The target was the head-tail adaptor protein from Thermaceae.

Target sequence: MNNVLARIYTTKQRLDAGFRVDEIGALLLEQPAQLVSPTRPWERAAALEGIFSATLYVQSAEDLTPSDIAVTEDLASGQSRQWRILRHANSGPEWRLELASREVRRGP

Starting minibinder sequence: SLKDWEKIFFREENIEYLKKELKKSKDPQIKKAIKKVEELIKKAPGDPLIRYFMYHQLIDIYVNPEPEDIETAIEIAEMILEEANQ

Predicted starting complex, target first:
């Protein structure tokens, strides 16, 4: 069941203090999608330290291999979250996007 | 400055740069943390979330190398290594 509006983006890069910083680039896709909570035990440990994961299921004929960022807006609450896309898997029109984000709890 | 470090997405080139810079340190805690990160990556080499988590710990150490933060990174790496053996 689709529970988010997903916006899928590429990135563009710039240098900042010696790092390559990704900025949101082109919008590849905007559609309702299914965001699923993680099931692996150690992922809870990562979440306690502010590193969150999820899986996003998107139905698309578009090639999402170049996608780097997903922004998900919860359809029930309106809450938005930005994610880094870490891995893509495709089977027919279904794309499975493995997502991570971090909450700034330990750094500046 | 790096106070907006959350905008630094965990790209491989940034992570290799961070590892290189951190390996210049003579601080035993930093050396221990890097060793634990490398151990975890070797045990779960195909898991992008483990890589993301470990690289997040490296950038935190680089930005703010406080003893407390370094020890936390080591503890988390040890916890994940223990669970990965299950």
């Amino acid at each position: 069941m689709n529970n988010v509006l997903a916006r899928i983006y590429t990135t563009k890069q710039r240098l900042d203090a010696g790092f390559r910083v990704d900025e949101i680039g082109a919008l590849l896709l905007e559609q309702p999608a299914q965001l699923v909570s993680p099931t692996r035990p150690w992922e809870r440990a990562a979440a306690l330290e502010g590193i969150f994961s999820a899986t996003l299921y998107v139905q698309s004929a578009e090639d999402l291999t170049p996608s780097d960022i997903a922004v998900t807006e919860d359809l029930a609450s309106g809450q938005s979250r930005q994610w880094r896309i870490l891995r893509h898997a495709n089977s027919g029109p279904e794309w499975r996007l493995e997502l991570a984000s971090r909450e700034v709890r330990r750094g500046p | 400055s790096l106070k907006d470090w959350e905008k630094i997405f965990f790209r491989e080139e940034n992570i290799e740069y961070l590892k290189k810079e951190l390996k210049k340190s003579k601080d035993p805690q930093i050396k221990k943390a890097i060793k634990k990160v490398e151990e975890l990556i070797k045990k779960a080499p195909g898991d992008p979330l483990i890589r993301y988590f470990m690289y997040h710990q490296l950038i935190d150490i680089y930005v703010n190398p406080e003893p407390e933060d370094i020890e936390t990174a080591i503890e988390i790496a040890e916890m994940i290594l223990e669970e990965a053996n299950q």

All structures and binding outcomes described here were predicted by computation, and none was measured.

## Trial 1

The binder was changed by p.Arg11Tyr and p.Asp47Glu, with no net effect on predicted binding. Binder Tyr11 removed a positive charge near target Arg84 but gave up the salt bridge to target Asp22, effects that may have cancelled. Binder Glu47 preserved the salt bridge to target Arg40 and also reached Trp42. The starting design was retained.

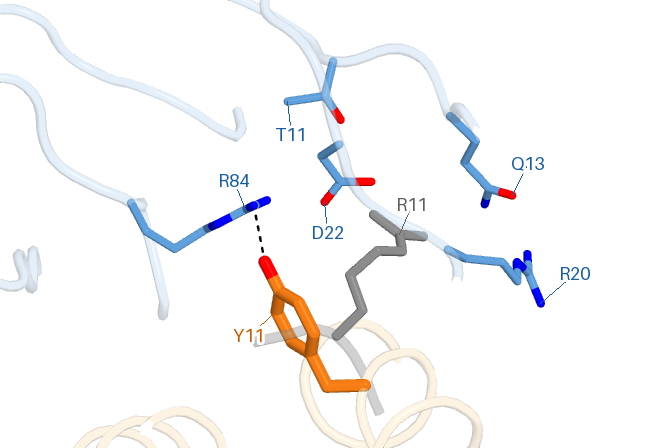
Close-up of p.Arg11Tyr, with the old side chain gray, the new one orange and target residues, including Asp22 and Arg84, blue. These views use one predicted model apiece and draw its polar contacts as dashes; some don't hold up in repeat predictions, and the text doesn't count them.

## Trial 2

The p.Phe9Ile and p.Leu49Ile variant was predicted to bind about as tightly as the starting design. Binder Ile9 lost target Asp22 and Ile69 and only grazed Arg84, while binder Ile49 kept target Trp42 and Ser53 but lost Glu43 and Leu86. New packing elsewhere, against target Trp42 and Ala45, may have compensated. Neither change was kept.

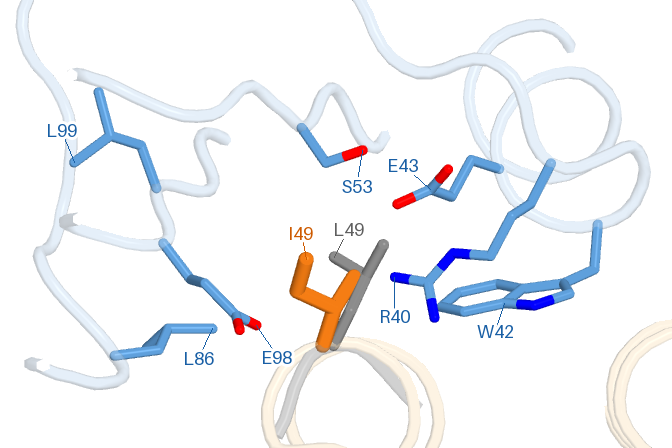
The p.Leu49Ile site with target Trp42, Glu43, Ser53 and Leu86.

## Trial 3

The binder was altered by p.Lys7Met and p.Tyr17Ser, and its modelled grip stayed much as it was. Binder residue 7 moved from target Val21 to Asp22, Glu23 and Ile69, forming a backbone hydrogen bond with Asp22. Binder residues 17 and 18 both lost contact with target Phe19, possibly offsetting that gain. The starting design again stood.

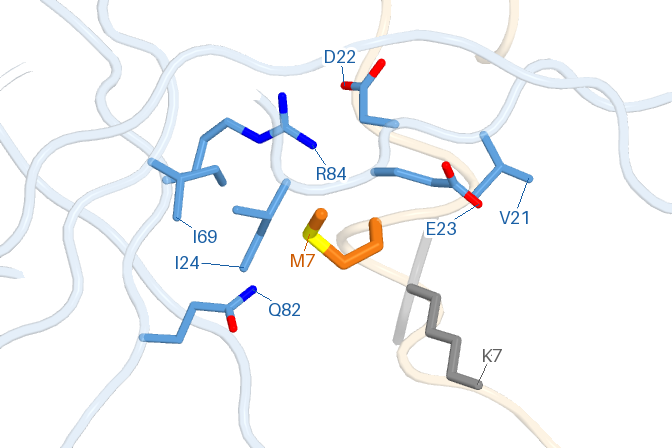
The p.Lys7Met site with target Val21, Asp22, Glu23 and Ile69.

## Trial 4

Together, p.Lys7Asn and p.Arg11Asp made predicted binding far stronger. Binder Arg11 had paired with target Asp22 while lying near the like-charged Arg84; the aspartate instead formed a salt bridge with target Arg20, plausibly a better match for a patch with two arginines. Binder Asn7 traded packing against target Val21 for a backbone hydrogen bond with Asp22, and the backbone of binder Lys3 and Asp4 bonded to target Asp16. Both changes were carried forward, their separate contributions unresolved.

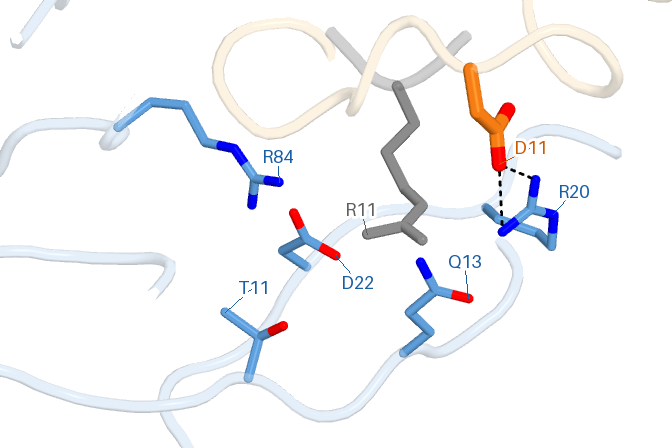
The p.Arg11Asp site with target Arg20, Asp22 and Arg84.

## Trial 5

With p.Leu49Phe and p.Ile80Leu, the binder ranked above the best design so far in predicted binding. Binder Phe49 kept the leucine's contacts with target Trp42, Glu43, Ser53 and Leu86 and added Ala46, Ile51, Phe52 and Ala100, suggesting that the ring filled this largely nonpolar pocket more completely. Binder Leu80 lay against target Trp42 as isoleucine had, and binder Tyr52 gained a hydrogen bond to the target Arg102 backbone. Both changes were carried forward.

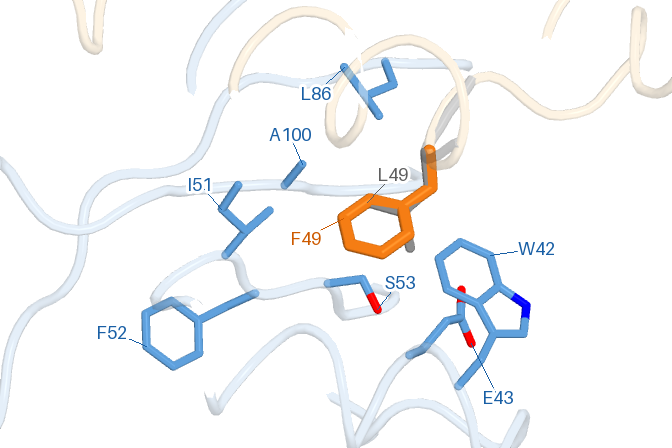
The p.Leu49Phe site with target Trp42, Ile51, Phe52, Leu86 and Ala100.

## Trial 6

The changes p.Phe10Leu and p.His56Arg were followed by a large impairment of predicted binding. Binder His56 had rested against target Arg102 and hydrogen-bonded to it; arginine lost both interactions and brought two positive charges together, probably causing repulsion. Binder Trp5 and Glu6 also parted from that target arginine. Binder residue 10 had no stable target contact in either form. Both changes were discarded.

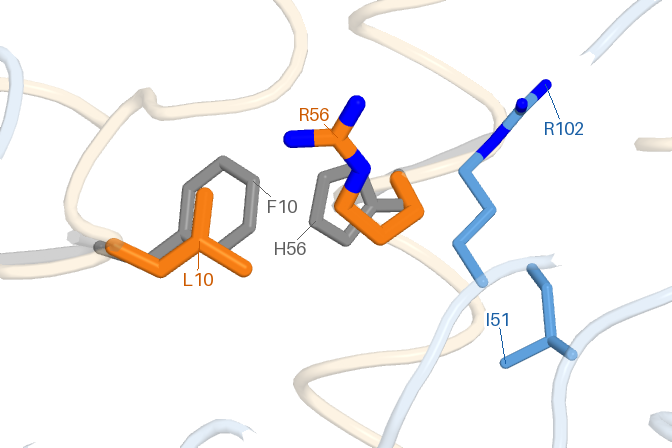
The p.His56Arg and p.Phe10Leu changes with target Ile51 and Arg102.

## Trial 7

The p.His56Arg and p.Glu83Leu variant was predicted to bind less tightly than the best design so far. Binder Arg56 now packed against target Ile51 and Arg102, but again replaced a hydrogen bond with a like-charge encounter. Binder Leu83 lost only a marginal contact with target Trp42. The repeated decline pointed to Arg56, although it was not tested alone. Neither change was kept.

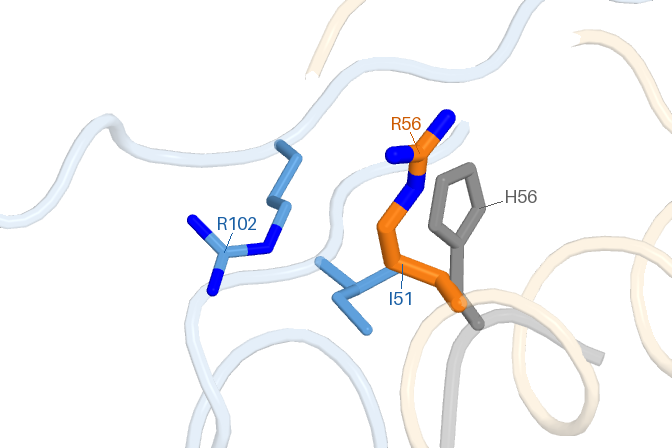
The p.His56Arg site with target Ile51 and Arg102.

## Trial 8

The binder was altered by p.Phe53Ile and p.Ile76Phe, which loosened its modelled grip. Binder Ile53 retained target Ala46 and Ile51 but no longer reached Glu49, whereas binder Phe76 kept target Glu49 and added Ala45 and Ala46. The hydrogen bond from binder Tyr52 to target Arg102 disappeared. The added packing may not have made up for the smaller residue 53, and the pair was dropped.

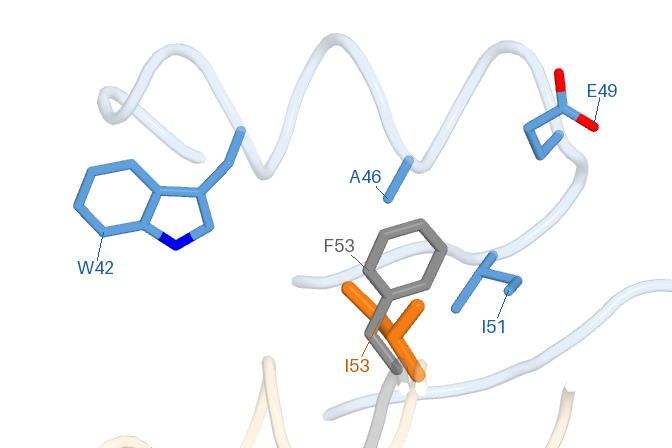
The p.Phe53Ile site with target Trp42, Ala46, Glu49 and Ile51.

## Trial 9

Combining p.Phe49Leu with p.Asp60Asn made predicted binding far weaker. Binder Leu49 fell short of target Ala46, Ile51, Phe52 and Ala100. Binder Asp60 had formed salt bridges with target Arg102 and Arg105, whereas neutral asparagine offered only a hydrogen bond to Arg102. Lost packing and lost charge pairing could both have contributed. Neither change was retained.

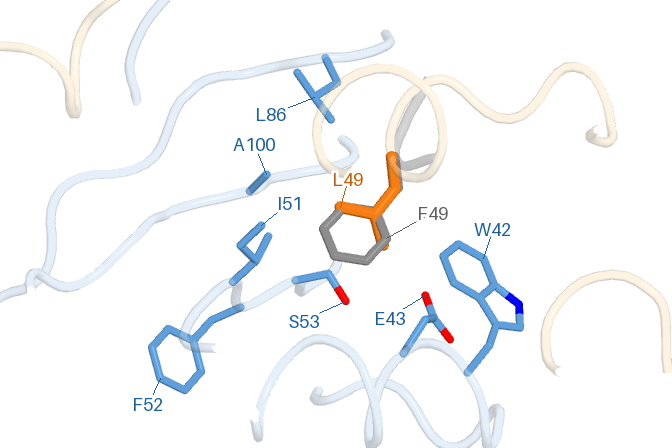
The p.Phe49Leu site with target Trp42, Ile51, Phe52 and Ala100.

## Trial 10

With p.Leu2Glu and p.Asn7Tyr, the binder was predicted to rank far below the best design so far. Binder Leu2 had lain against target Asp16 and Phe19; glutamate made no lasting contact, perhaps because its charge suited neither an acidic nor a nonpolar neighbor. Binder Tyr7 kept the backbone bond with target Asp22, but binder Lys3 and Asp4 lost theirs to target Asp16. The pair was rejected.

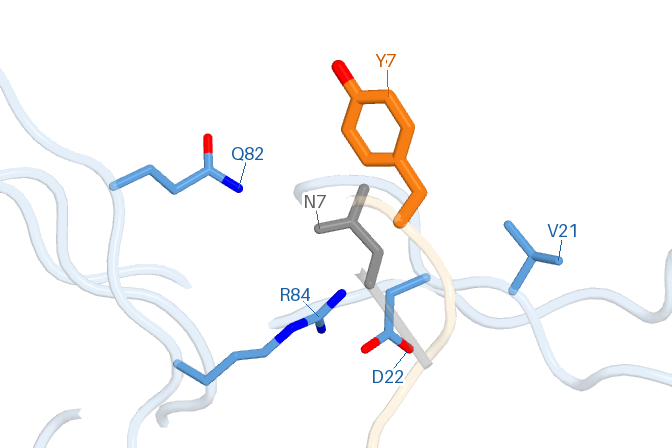
The p.Asn7Tyr site with target Val21, Asp22, Gln82 and Arg84.

## Trial 11

The binder was changed by p.Glu6Ile and p.Ile50Met, and predicted binding was impaired. Binder Ile6 kept target Arg102 but lost Val104, while binder Met50 still met target Trp42. Binder Trp5 also lost target Val104, and binder Tyr52 its bond to target Arg102, suggesting a poorer fit along the target's C-terminal loop. Neither change was kept.

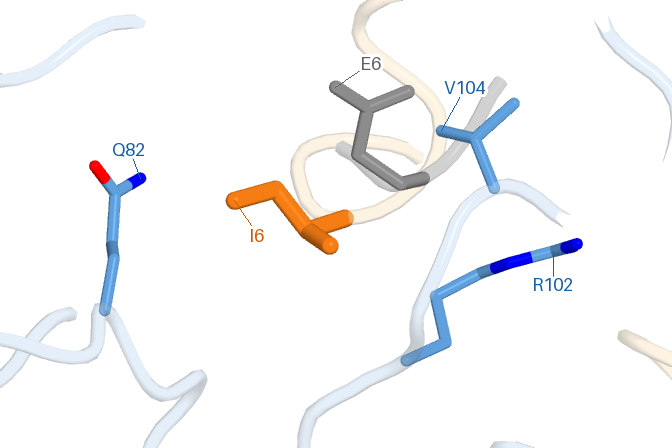
The p.Glu6Ile site with target Gln82, Arg102 and Val104.

## Trial 12

The complex with the p.Phe49Leu and p.Tyr52Phe variant was computed to be less tight than that with the best design so far. Binder Leu49 again reached only part of its pocket. Binder Phe52 preserved the tyrosine's packing and added target Arg84 but, lacking a hydroxyl, made no hydrogen bond to the target Arg102 backbone. Either loss could have mattered, and both changes were set aside.

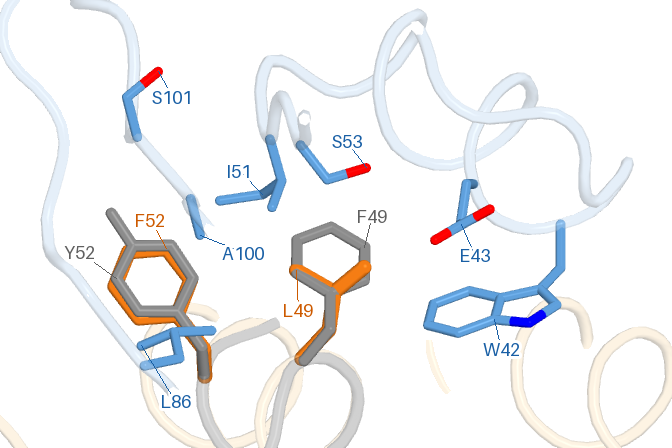
The p.Phe49Leu and p.Tyr52Phe changes with target Trp42, Ile51, Leu86, Ala100 and Ser101.

## Trial 13

Altering the binder by p.Phe49His and p.His56Gln greatly loosened its predicted grip. Binder His49 contacted target Glu98 and bonded to the Leu99 backbone, but left Glu43, Ala46, Ile51, Phe52 and Ala100. Binder Gln56 preserved both the packing and the hydrogen bond with target Arg102, so the smaller, polar ring at binder position 49 seemed the likelier cause. The pair was discarded.

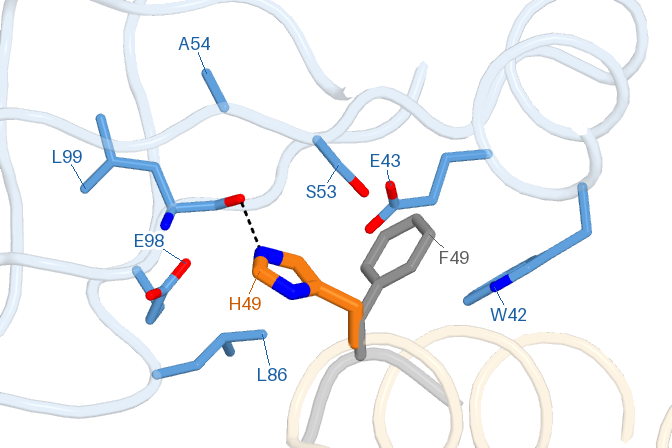
The p.Phe49His site with target Trp42, Ser53, Leu86, Glu98 and Leu99.

## Trial 14

Together, p.Tyr17Leu and p.Ile76Phe made predicted binding stronger. Binder Leu17 stayed against target Gly18 and Phe19 without the tyrosine's hydrogen bond to the Ala17 backbone. Binder Phe76 covered target Ala45 as well as Glu49, which may have helped. The contacts explained the gain only partly, since binder Tyr52 lost its bond to target Arg102 and binder Ile59 left target Phe19. Both changes were carried forward.

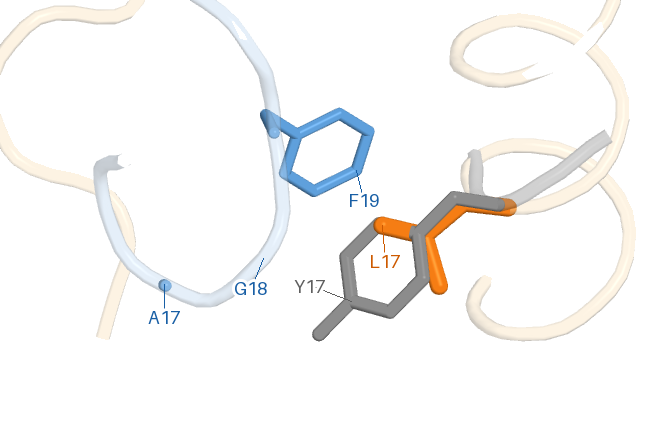
The p.Tyr17Leu site with target Ala17, Gly18 and Phe19.

## Trial 15

With p.Asp4Arg and p.Phe49Tyr, the binder was expected to rank far below the best design so far. Binder Arg4 kept the backbone bond to target Asp16 but lost the salt bridge with Arg14 and packing against Val21. Binder Tyr49 bonded to the backbone of target Ala54 and Leu99 while losing Glu43, Ala46, Ile51 and Phe52, as though accommodating its hydroxyl had redirected the ring. Neither change was kept.

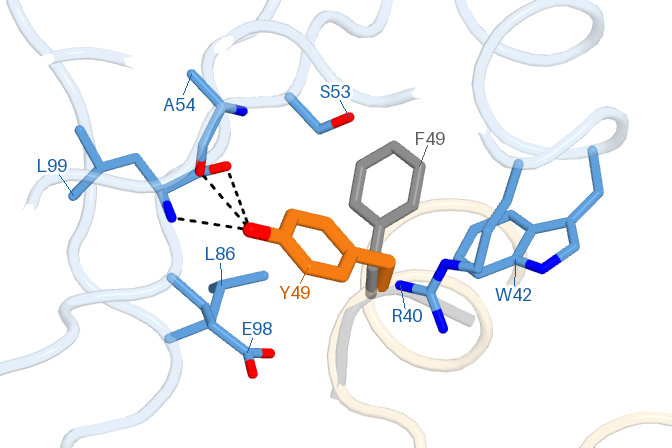
The p.Phe49Tyr site with target Trp42, Ala54, Glu98 and Leu99.

## Trial 16

The binder was changed by p.Phe49Leu and p.Thr72Lys, and a large predicted impairment followed. Binder Leu49 once more lost target Ala46, Ile51, Phe52 and Ala100. Binder Thr72 had packed against target Glu49, which lysine only brushed, forming no salt bridge despite its opposite charge. Binder Trp5 and Asp60 also lost packing against target Arg105. The pair was dropped.

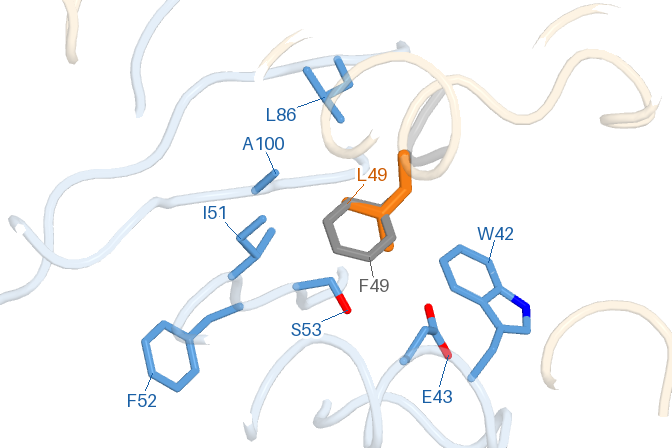
The p.Phe49Leu site with target Ile51, Phe52, Leu86 and Ala100.

## Trial 17

The p.Phe9Tyr and p.Asp11Trp variant was predicted to bind less tightly than the best design so far. Binder Tyr9 kept target Arg84 and gained Leu86 but left Gln13, Arg20 and Asp22. Binder Trp11 lay against target Arg20 but could not replace the aspartate's salt bridge. Both losses plausibly unsettled this binder loop, and neither change was retained.

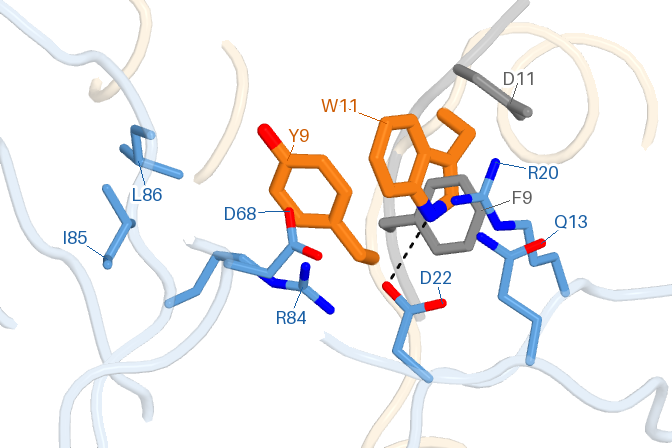
The p.Phe9Tyr and p.Asp11Trp changes with target Gln13, Arg20, Asp22, Arg84 and Leu86.

## Final design

The best design overall came from trial 14 and carried p.Lys7Asn, p.Arg11Asp, p.Tyr17Leu, p.Leu49Phe, p.Ile76Phe and p.Ile80Leu. Its predicted binding was far better than that of the starting design, and its interface was modelled with confidence.

Final sequence: SLKDWENIFFDEENIELLKKELKKSKDPQIKKAIKKVEELIKKAPGDPFIRYFMYHQLIDIYVNPEPEDIETAIEFAEMLLEEANQ

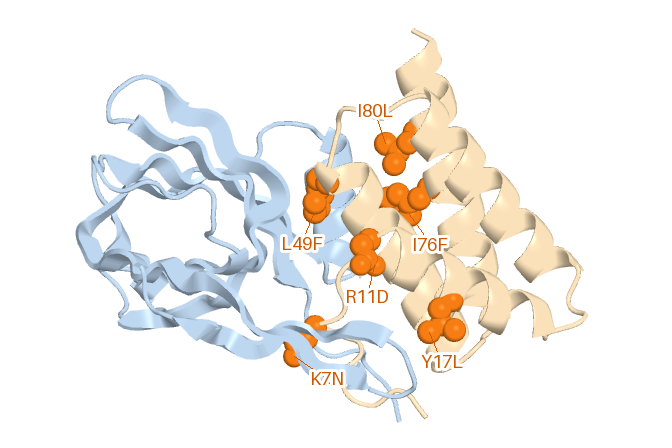
The final complex, with the target pale blue, the binder pale orange and side chains that differ from the start as orange spheres.

## What the predictions favored

Because changes came in pairs, preferences at single positions remained inferences. The clearest was for phenylalanine at binder position 49, in the pocket lined by target Trp42, Ala46, Ile51, Phe52, Leu86 and Ala100. Every variant replacing it with leucine, histidine or tyrosine fared worse. Around it, the favored design placed aromatic residues at binder positions 52, 53 and 76, and aliphatic ones at 50 and 80. A second nonpolar cluster, including binder Leu2, Ile8, Leu17 and Leu18, surrounded target Phe19.

The predictions also favored acidic side chains opposite the target's arginines: binder Asp4 at target Arg14, binder Asp11 at target Arg20, and binder Asp60 at target Arg102 and Arg105. Binder His56 supplied a hydrogen bond to target Arg102, while the binder's N-terminal backbone bonded to target Asp16 and Asp22. The results argued against removing those acids, placing arginine at binder positions 4 or 56, putting glutamate at position 2, or trading nonpolar packing at position 49 for hydrogen bonds.